# Editing a minibinder against an S4 domain protein

Let's begin with the surface our binder covers. The target is an RNA-binding S4 domain-containing protein from a Saprospiraceae bacterium. Near the end of its chain, helices and loops present a greasy strip bordered by acidic side chains, and an earlier helix offers a second patch.

Here is the target: MTSNKLRIDKWLWCVRIFKSRSIAAEYCRKGRVQCGDQELKPSSQIENGMVITVRKDSIRYSYRICSLPAQRLSATLAKDCFENLTPQEELNRLHEKQTSHFYRSDGIRPTKKERRELEEFLEDF

And here is our starting binder, 91 residues long: SKEIERLYRKFSMALLLYVKIVEKKFKNEKIHRESEELLEKYIRKARAFVEEMEESDESEEEKVEAVKQMMRFYINEFLEELFKIIRKHRQ

Co-folded model of the target and the binder:
């Protein structure tokens, strides 16, 4: 049953990029999952060797598809299904993006104490 | 588990602090009410996810990573919605 094709929404769920298939499908419908410049629909078929991008948390994650599991995998096995091509520069901005976007967009200025507390609370995310 | 409980607590405290900062900056009753409703919504979503993960048969390490990923997703959604609330009532 390891076919050469699988729906992108199911694959994203099977390899644990999203916790549920419905979230994966929603991201596809919002245009946040792409292959090159093509937006992928939830039903879009993918195959090994394709490079896809997923925009979440304002970060553009890039993955090369390496296998197409028929079922949702454990986290350990899921890691073998794709190669993470996300540039380290994108990953480094995740933490900065969450706090910086909040301050810039709305003219809100947390105090130094509040900023330290936010950074501490958010360090694991 | 203890680690998942710690993550949920940090998530909750971060969202609460965002709301308090907004409430301090903006003295608008509608902003306050809607921001508090949004906070409650996301606390409930996060709790529901944590309970789902605690009941799953995945390893503790896998559960912790899933919780971190979902909380990051929820934080981003929460902030986007919070910005919308502020912009809607900023007049």
């Amino acid at each position: 049953m390891t076919s050469n094709k699988l729906r992108i929404d199911k694959w994203l769920w099977c390899v644990r990029i999203f916790k549920s298939r419905s979230i994966a499908a929603e991201y596809c419908r919002k245009g946040r999952v792409q292959c090159g410049d093509q937006e992928l629909k939830p039903s879009s078929q993918i195959e090994n060797g394709m490079v896809i991008t997923v925009r979440k948390d304002s970060i553009r994650y890039s993955y090369r598809i390496c296998s197409l599991p028929a079922q949702r995998l454990s986290a350990t096995l899921a890691k073998d299904c794709f190669e993470n091509l996300t540039p380290q520069e994108e990953l480094n901005r995740l933490h900065e993006k969450q706090t910086s976007h909040f301050y810039r967009s709305d003219g809100i200025r947390p105090t130094k104490k509040e900023r330290r507390e936010l950074e501490e609370f958010l360090e694991d995310f | 588990s203890k680690e998942i409980e710690r993550l949920y607590r940090k998530f909750s405290m971060a969202l609460l602090l965002y709301v308090k900062i907004v409430e301090k900056k903006f003295k608008n009753e509608k902003i306050h009410r809607e921001s508090e409703e949004l906070l409650e919504k996301y606390i409930r979503k996060a709790r529901a996810f944590v309970e789902e993960m605690e009941e799953s048969d995945e390893s503790e390490e896998e559960k912790v990573e899933a919780v971190k990923q979902m909380m990051r997703f929820y934080i981003n959604e929460f902030l986007e919605e919070l910005f919308k609330i502020i912009r809607k009532h900023r007049q």

The binder's first and third helices meet the target's F102, L118, F121, L122 and F125, and the third also reaches its I23 and Y27. Every structure and every effect on binding you'll hear about is computed, with no experiment behind it. We compare each design with the reference, the best so far, and carry edits forward only when they improve on it.

## R6Q, F11Y, A14D and K68Q

For this variant, the predicted binding affinity declines sharply. The model cannot place the binder reliably, so we have only the old contacts to reason from. The binder's A14 sits against the target's F121 and L122, where an aspartate would bury a charge. R6Q also removes a salt-bridge partner for the target's D124, while F11Y adds a hydroxyl near its F125. Any of these could contribute.

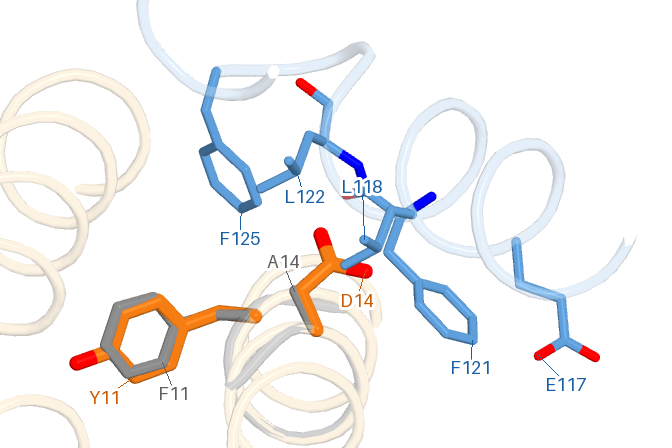
A14D and F11Y are laid onto the earlier pose near the target's F121, L122 and F125, with old side chains gray, new ones orange and target residues blue. The close-ups each come from a single predicted structure, whose polar contacts are dashed; some don't hold up in repeat predictions, and the text doesn't count them.

## I21V, V22K, I75V and I86W

Against the target, this variant is predicted to perform far worse than the reference. Again, no trustworthy pose emerges. In the reference, the binder's I21 touches the target's P110 and E114, and its I75 touches L122 and F125. Valines might underfill both sites, but we can't separate that from the new lysine and tryptophan.

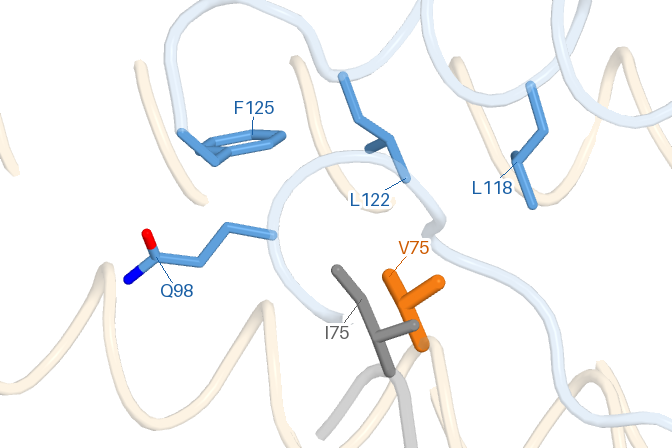
I75V is shown with the target's Q98, L118, L122 and F125.

## Y18F, K25N, E65D and F83L

It would seem that these edits leave predicted affinity higher. The binder's F18 keeps the tyrosine's contacts with the target's F102, L118 and L122 and adds T99; losing a hydroxyl plausibly suits such greasy company. The binder's N25 hydrogen-bonds to the backbone of the target's R109, its D65 forms a salt bridge with K19, and its L83 trades F102 and S105 for H101. The credit belongs to the group, which becomes our reference.

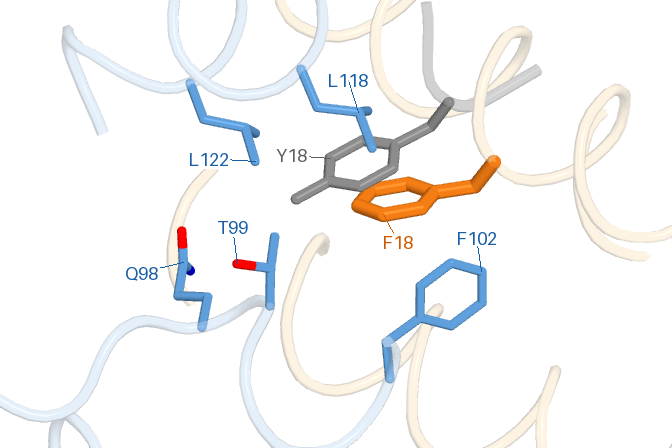
Y18F is shown with the target's T99, F102, L118 and L122.

## I21F and E80D

Due to I21F and E80D, the modelled interaction is badly undermined. The binder's F21 still meets the target's P110 and E114 but loses F102, as does its neighbour V22. D80, on the binder's third helix, gains a hydrogen bond to the target's Q98. Perhaps the ring fits poorly where isoleucine sat, though the edits come as a pair.

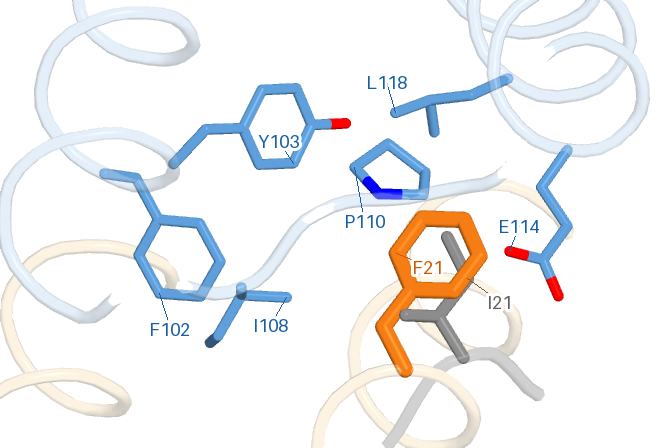
I21F is shown with the target's F102, I108, P110 and E114.

## M13N and E58P

Per the model, M13N with E58P probably leaves recognition of the target intact. The binder's N13 rests against the target's F121, as methionine did, and its loop position 58 gives up only a marginal touch on W13. Neither original side chain looks essential. We keep the reference.

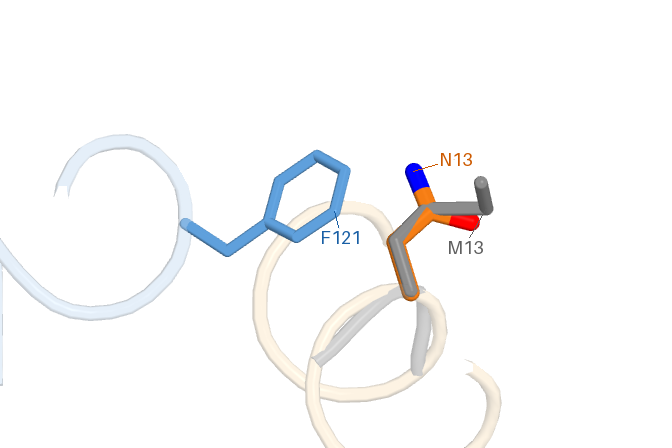
M13N is shown by the target's F121, with the old binder laid onto the new pose.

## E36R

For the E36R variant, the predicted binding affinity improves. Yet this position, on the binder's second helix, has no lasting contact with the target before or after. Elsewhere, the binder's K45 gains a salt bridge with the target's E26, and its E77 switches partners from the target's K30 to R32. The effect may be indirect; local contacts don't explain it. E36R joins the reference.

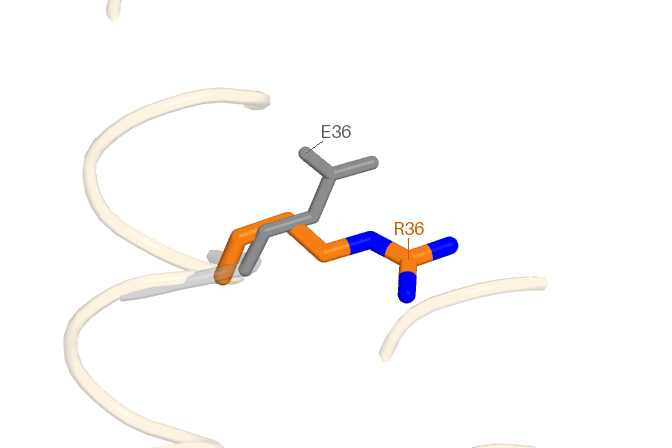
E36R is shown with no target residue near enough to draw.

## R72Y

Against the target, the R72Y variant is expected to perform far worse than the reference. Consider what this arginine on the binder's third helix does: it forms a salt bridge with the target's D57, touches Q98 and F125, and hydrogen-bonds to the backbone of F125. Tyrosine keeps only the side-by-side contact with F125. We can infer that the site wants arginine's charge and reach.

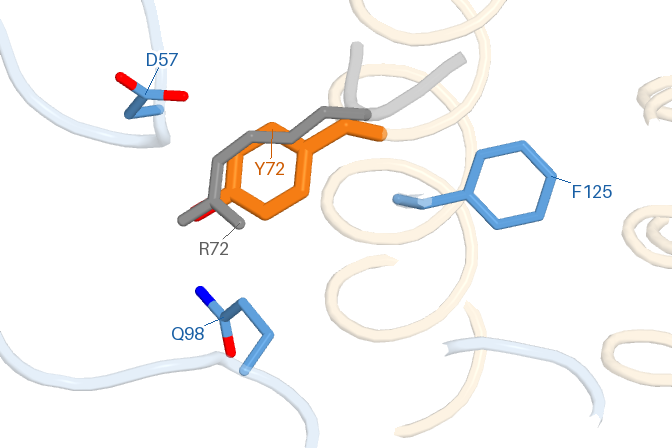
R72Y is shown with the target's D57, Q98 and F125.

## M71F

It would seem that M71F leaves predicted affinity about where it was. Methionine and phenylalanine both lie against the target's F125, so either hydrophobic side chain appears to serve. The reference keeps M71.

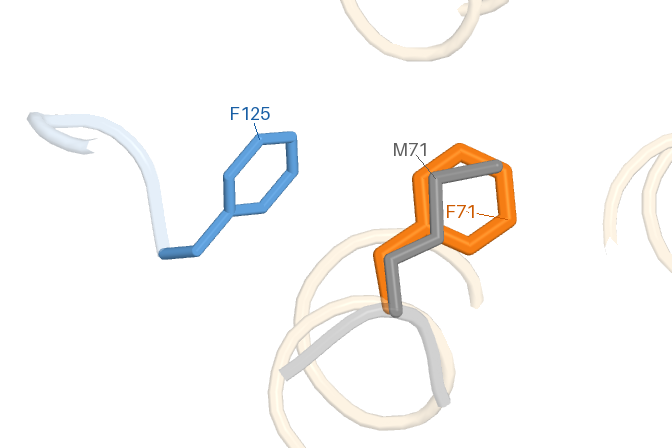
M71F is shown beside the target's F125.

## M13G and K30N

Due to M13G and K30N, the modelled interaction is reinforced. The binder's G13 now only grazes the target's F121, and its position 30 stays clear of the target. Elsewhere, the binder's Y74 gains the target's E26 and its L79 gains Q98, while its R72 loses some contact. As with M13N, the methionine seems dispensable, but the contacts don't explain the gain. We carry both edits forward.

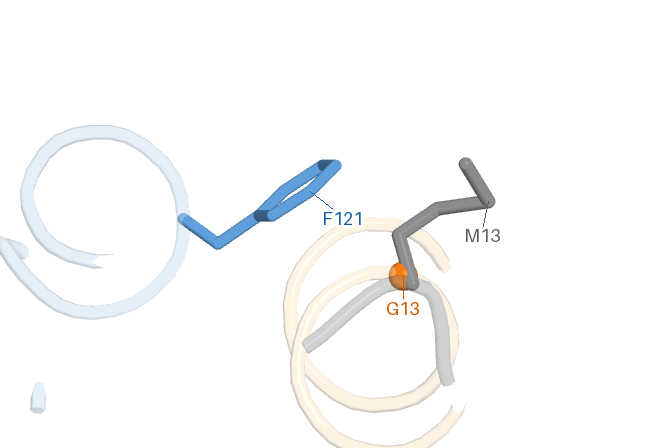
M13G is shown beside the target's F121.

## K24R

Per the model, K24R probably leaves recognition of the target intact. Arginine preserves the salt bridge to the target's E114 and adds a hydrogen bond to the backbone of R109. Notice that an extra bond need not bring a benefit. The reference keeps its lysine.

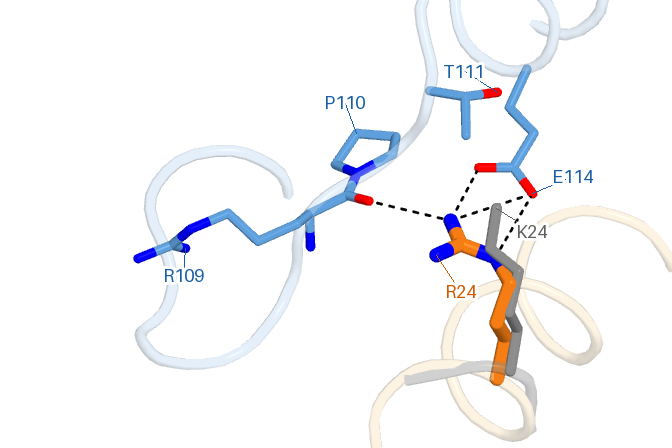
K24R is shown with the target's R109, P110, T111 and E114.

## F18N and R90K

For this variant, the predicted binding affinity declines. The binder's N18 hydrogen-bonds to the target's Y103 but gives up the ring's contacts with F102, L118 and L122. At the binder's far end, K90 loses arginine's salt bridge and hydrogen bond to the target's D106. Either loss could account for the result.

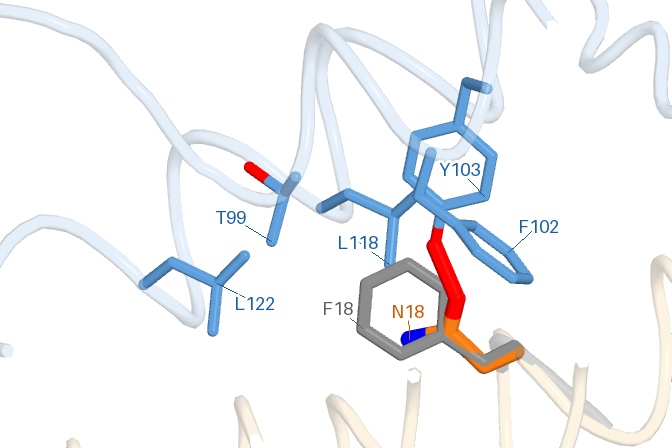
F18N is shown with the target's F102, Y103, L118 and L122.

## A66G

Against the target, the A66G variant is predicted to perform far worse than the reference. Alanine touches the target's K19, whereas glycine merely brushes S20 and I23. The binder's K45 also loses its salt bridge with the target's E26. That one methyl group may help seat the third helix, and glycine may also make the helix less stable.

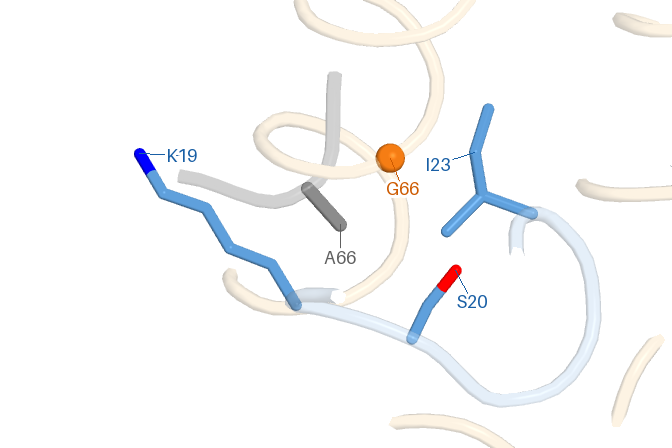
A66G is shown with the target's K19, S20 and I23.

## M70F and L79Q

It would seem that M70F with L79Q leaves predicted affinity much lower. The binder's F70 keeps the target's I23 but loses E26. Its Q79 hydrogen-bonds to the target's S100 and the backbone of F102, but no longer lies against Q98 and T99. The new bonds may be a poor exchange for leucine's fit, though the ring at 70 could also be responsible.

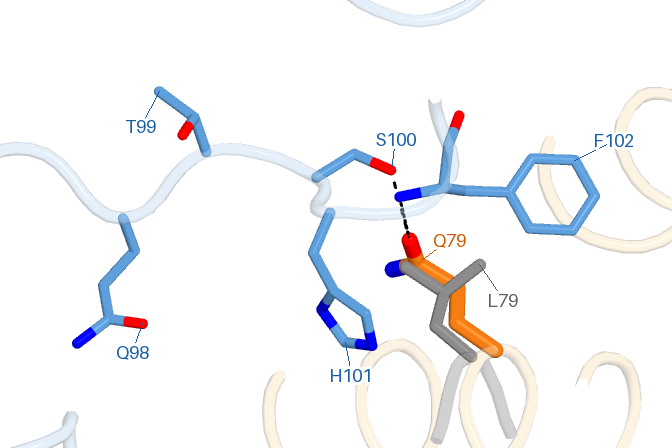
L79Q is shown with the target's Q98, T99, S100 and F102.

## I4M, F18Y, I43L and E58M

Due to these edits, the modelled interaction is severely undermined. Restoring tyrosine at binder position 18 keeps the target's F102 and L118 but loses L122. The other edited positions have little or no contact with the target. This fits a preference for phenylalanine, although the starting tyrosine did reach L122, and the other edits could act through the binder's fold.

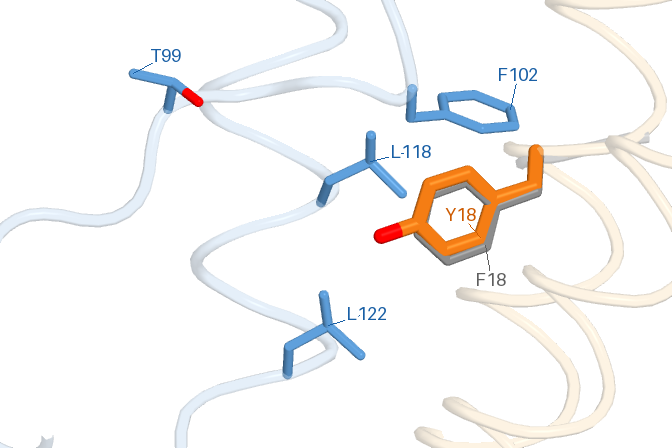
F18Y is shown with the target's T99, F102, L118 and L122.

## K10H

Per the model, K10H probably impairs recognition of the target greatly. The binder's K10 lies along the target's F121 and F125, forms salt bridges with E123 and D124, and hydrogen-bonds to the backbone of E120. Histidine, shorter and mostly uncharged, retains only F121. This site appears to use both lysine's greasy stem and its charged tip.

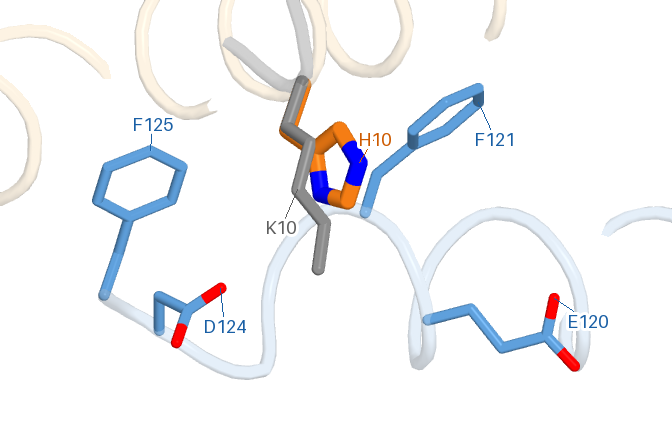
K10H is shown with the target's E120, F121, D124 and F125, the old binder laid onto the new pose.

## I21Y

For the I21Y variant, the predicted binding affinity declines steeply. Tyrosine reaches the target's I108 and R109, even hydrogen-bonding to the latter's backbone. But both it and the binder's V22 lose the target's F102, just as we saw with I21F. Here the edit stands alone, giving firmer grounds to infer that a ring doesn't suit this spot.

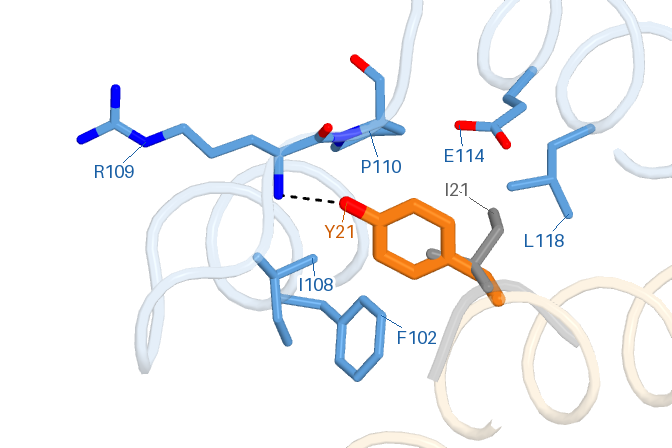
I21Y is shown with the target's F102, I108, R109, P110 and E114.

## L17A and A66V

Against the target, this variant is expected to perform far worse than the reference. The binder's A17 still touches the target's L118 and F121 but loses E117. Its V66 loses the target's K19, as does its D65. Since glycine also fares poorly at 66, alanine may be the size that fits, but shortening L17 could matter as much.

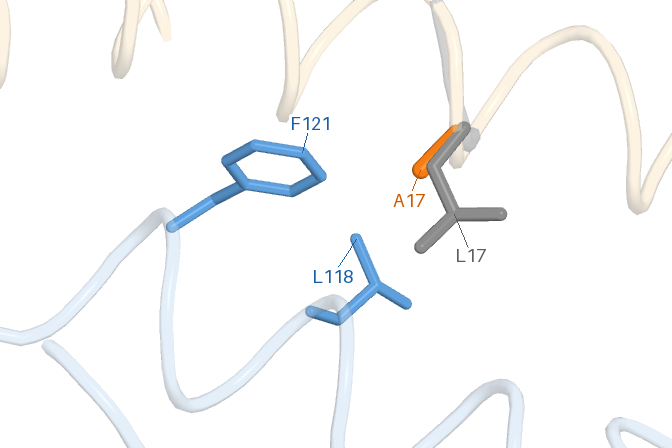
L17A is shown with the target's L118 and F121, the old binder laid onto the new pose.

## K10G

It would seem that K10G leaves predicted affinity far lower. Glycine only skims the target's F121 and F125, and the bonds to E120, E123 and D124 disappear. Together with histidine, this points to a need for a long, positive side chain.

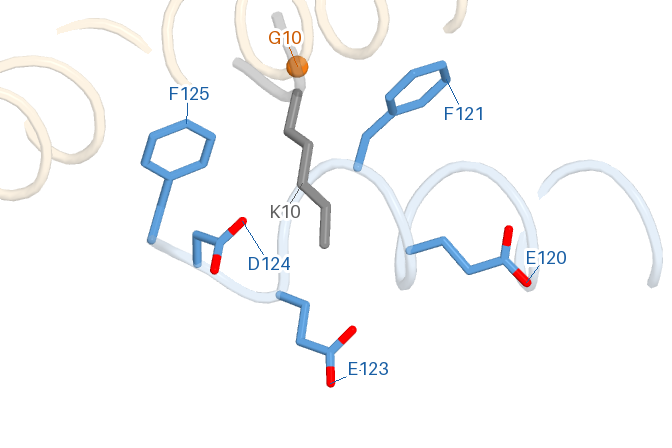
K10G is shown with the target's E120, F121, E123, D124 and F125.

## L17A and I21R

Due to L17A and I21R, the modelled interaction is heavily undermined. The binder shifts position: its A17 no longer holds the target, and its R21 scarcely reaches the target's E114. Even the binder's L7 and K10 lose contacts. Changing two hydrophobic side chains on the same face plausibly unseats the first helix.

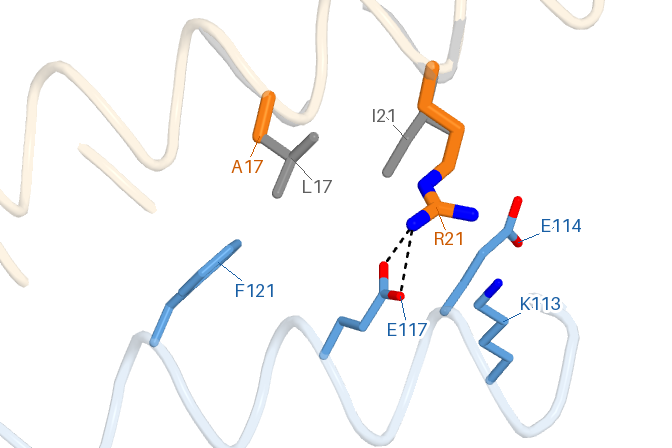
I21R and L17A are shown with the target's K113, E114, E117 and F121, the old binder laid onto the new pose.

## What this target wants

Our best design is the one made with M13G and K30N, which also carries Y18F, K25N, E36R, E65D and F83L. It is predicted to bind far better than the start, and its interface is modelled with confidence.

Here is its sequence: SKEIERLYRKFSGALLLFVKIVEKNFKNENIHRESRELLEKYIRKARAFVEEMEESDESEEEKVDAVKQMMRFYINEFLEELLKIIRKHRQ

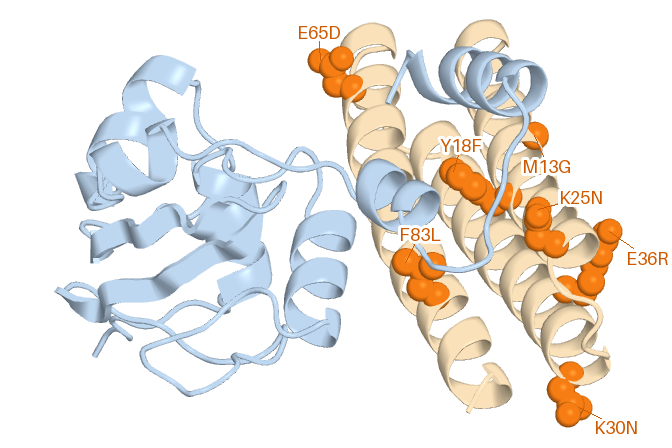
The final complex shows the target in pale blue and the binder in pale orange, with side chains that differ from the start as orange spheres.

The predictions favor a closely fitted hydrophobic face over the target's F102, L118, F121, L122 and F125. On the binder, that means isoleucine at 21 and probably phenylalanine at 18. A14, L17, I75 and L79 also look worth keeping, though none is tested alone. At the second patch, they favor the binder's small A66 against the target's K19.

Around that face, they favor long, positive side chains: the binder's K10 for the target's E123 and D124, and its R72 for the target's D57 and the backbone of F125. There is latitude at binder position 13, and for lysine or arginine at 24 and methionine or phenylalanine at 71.

Finally, the predictions argue against rings at 21, glycine at 66, and removing the charge at 10 or 72. They also give us reason to be wary of polar side chains in the greasy centre, where a new hydrogen bond may not repay the fit it displaces.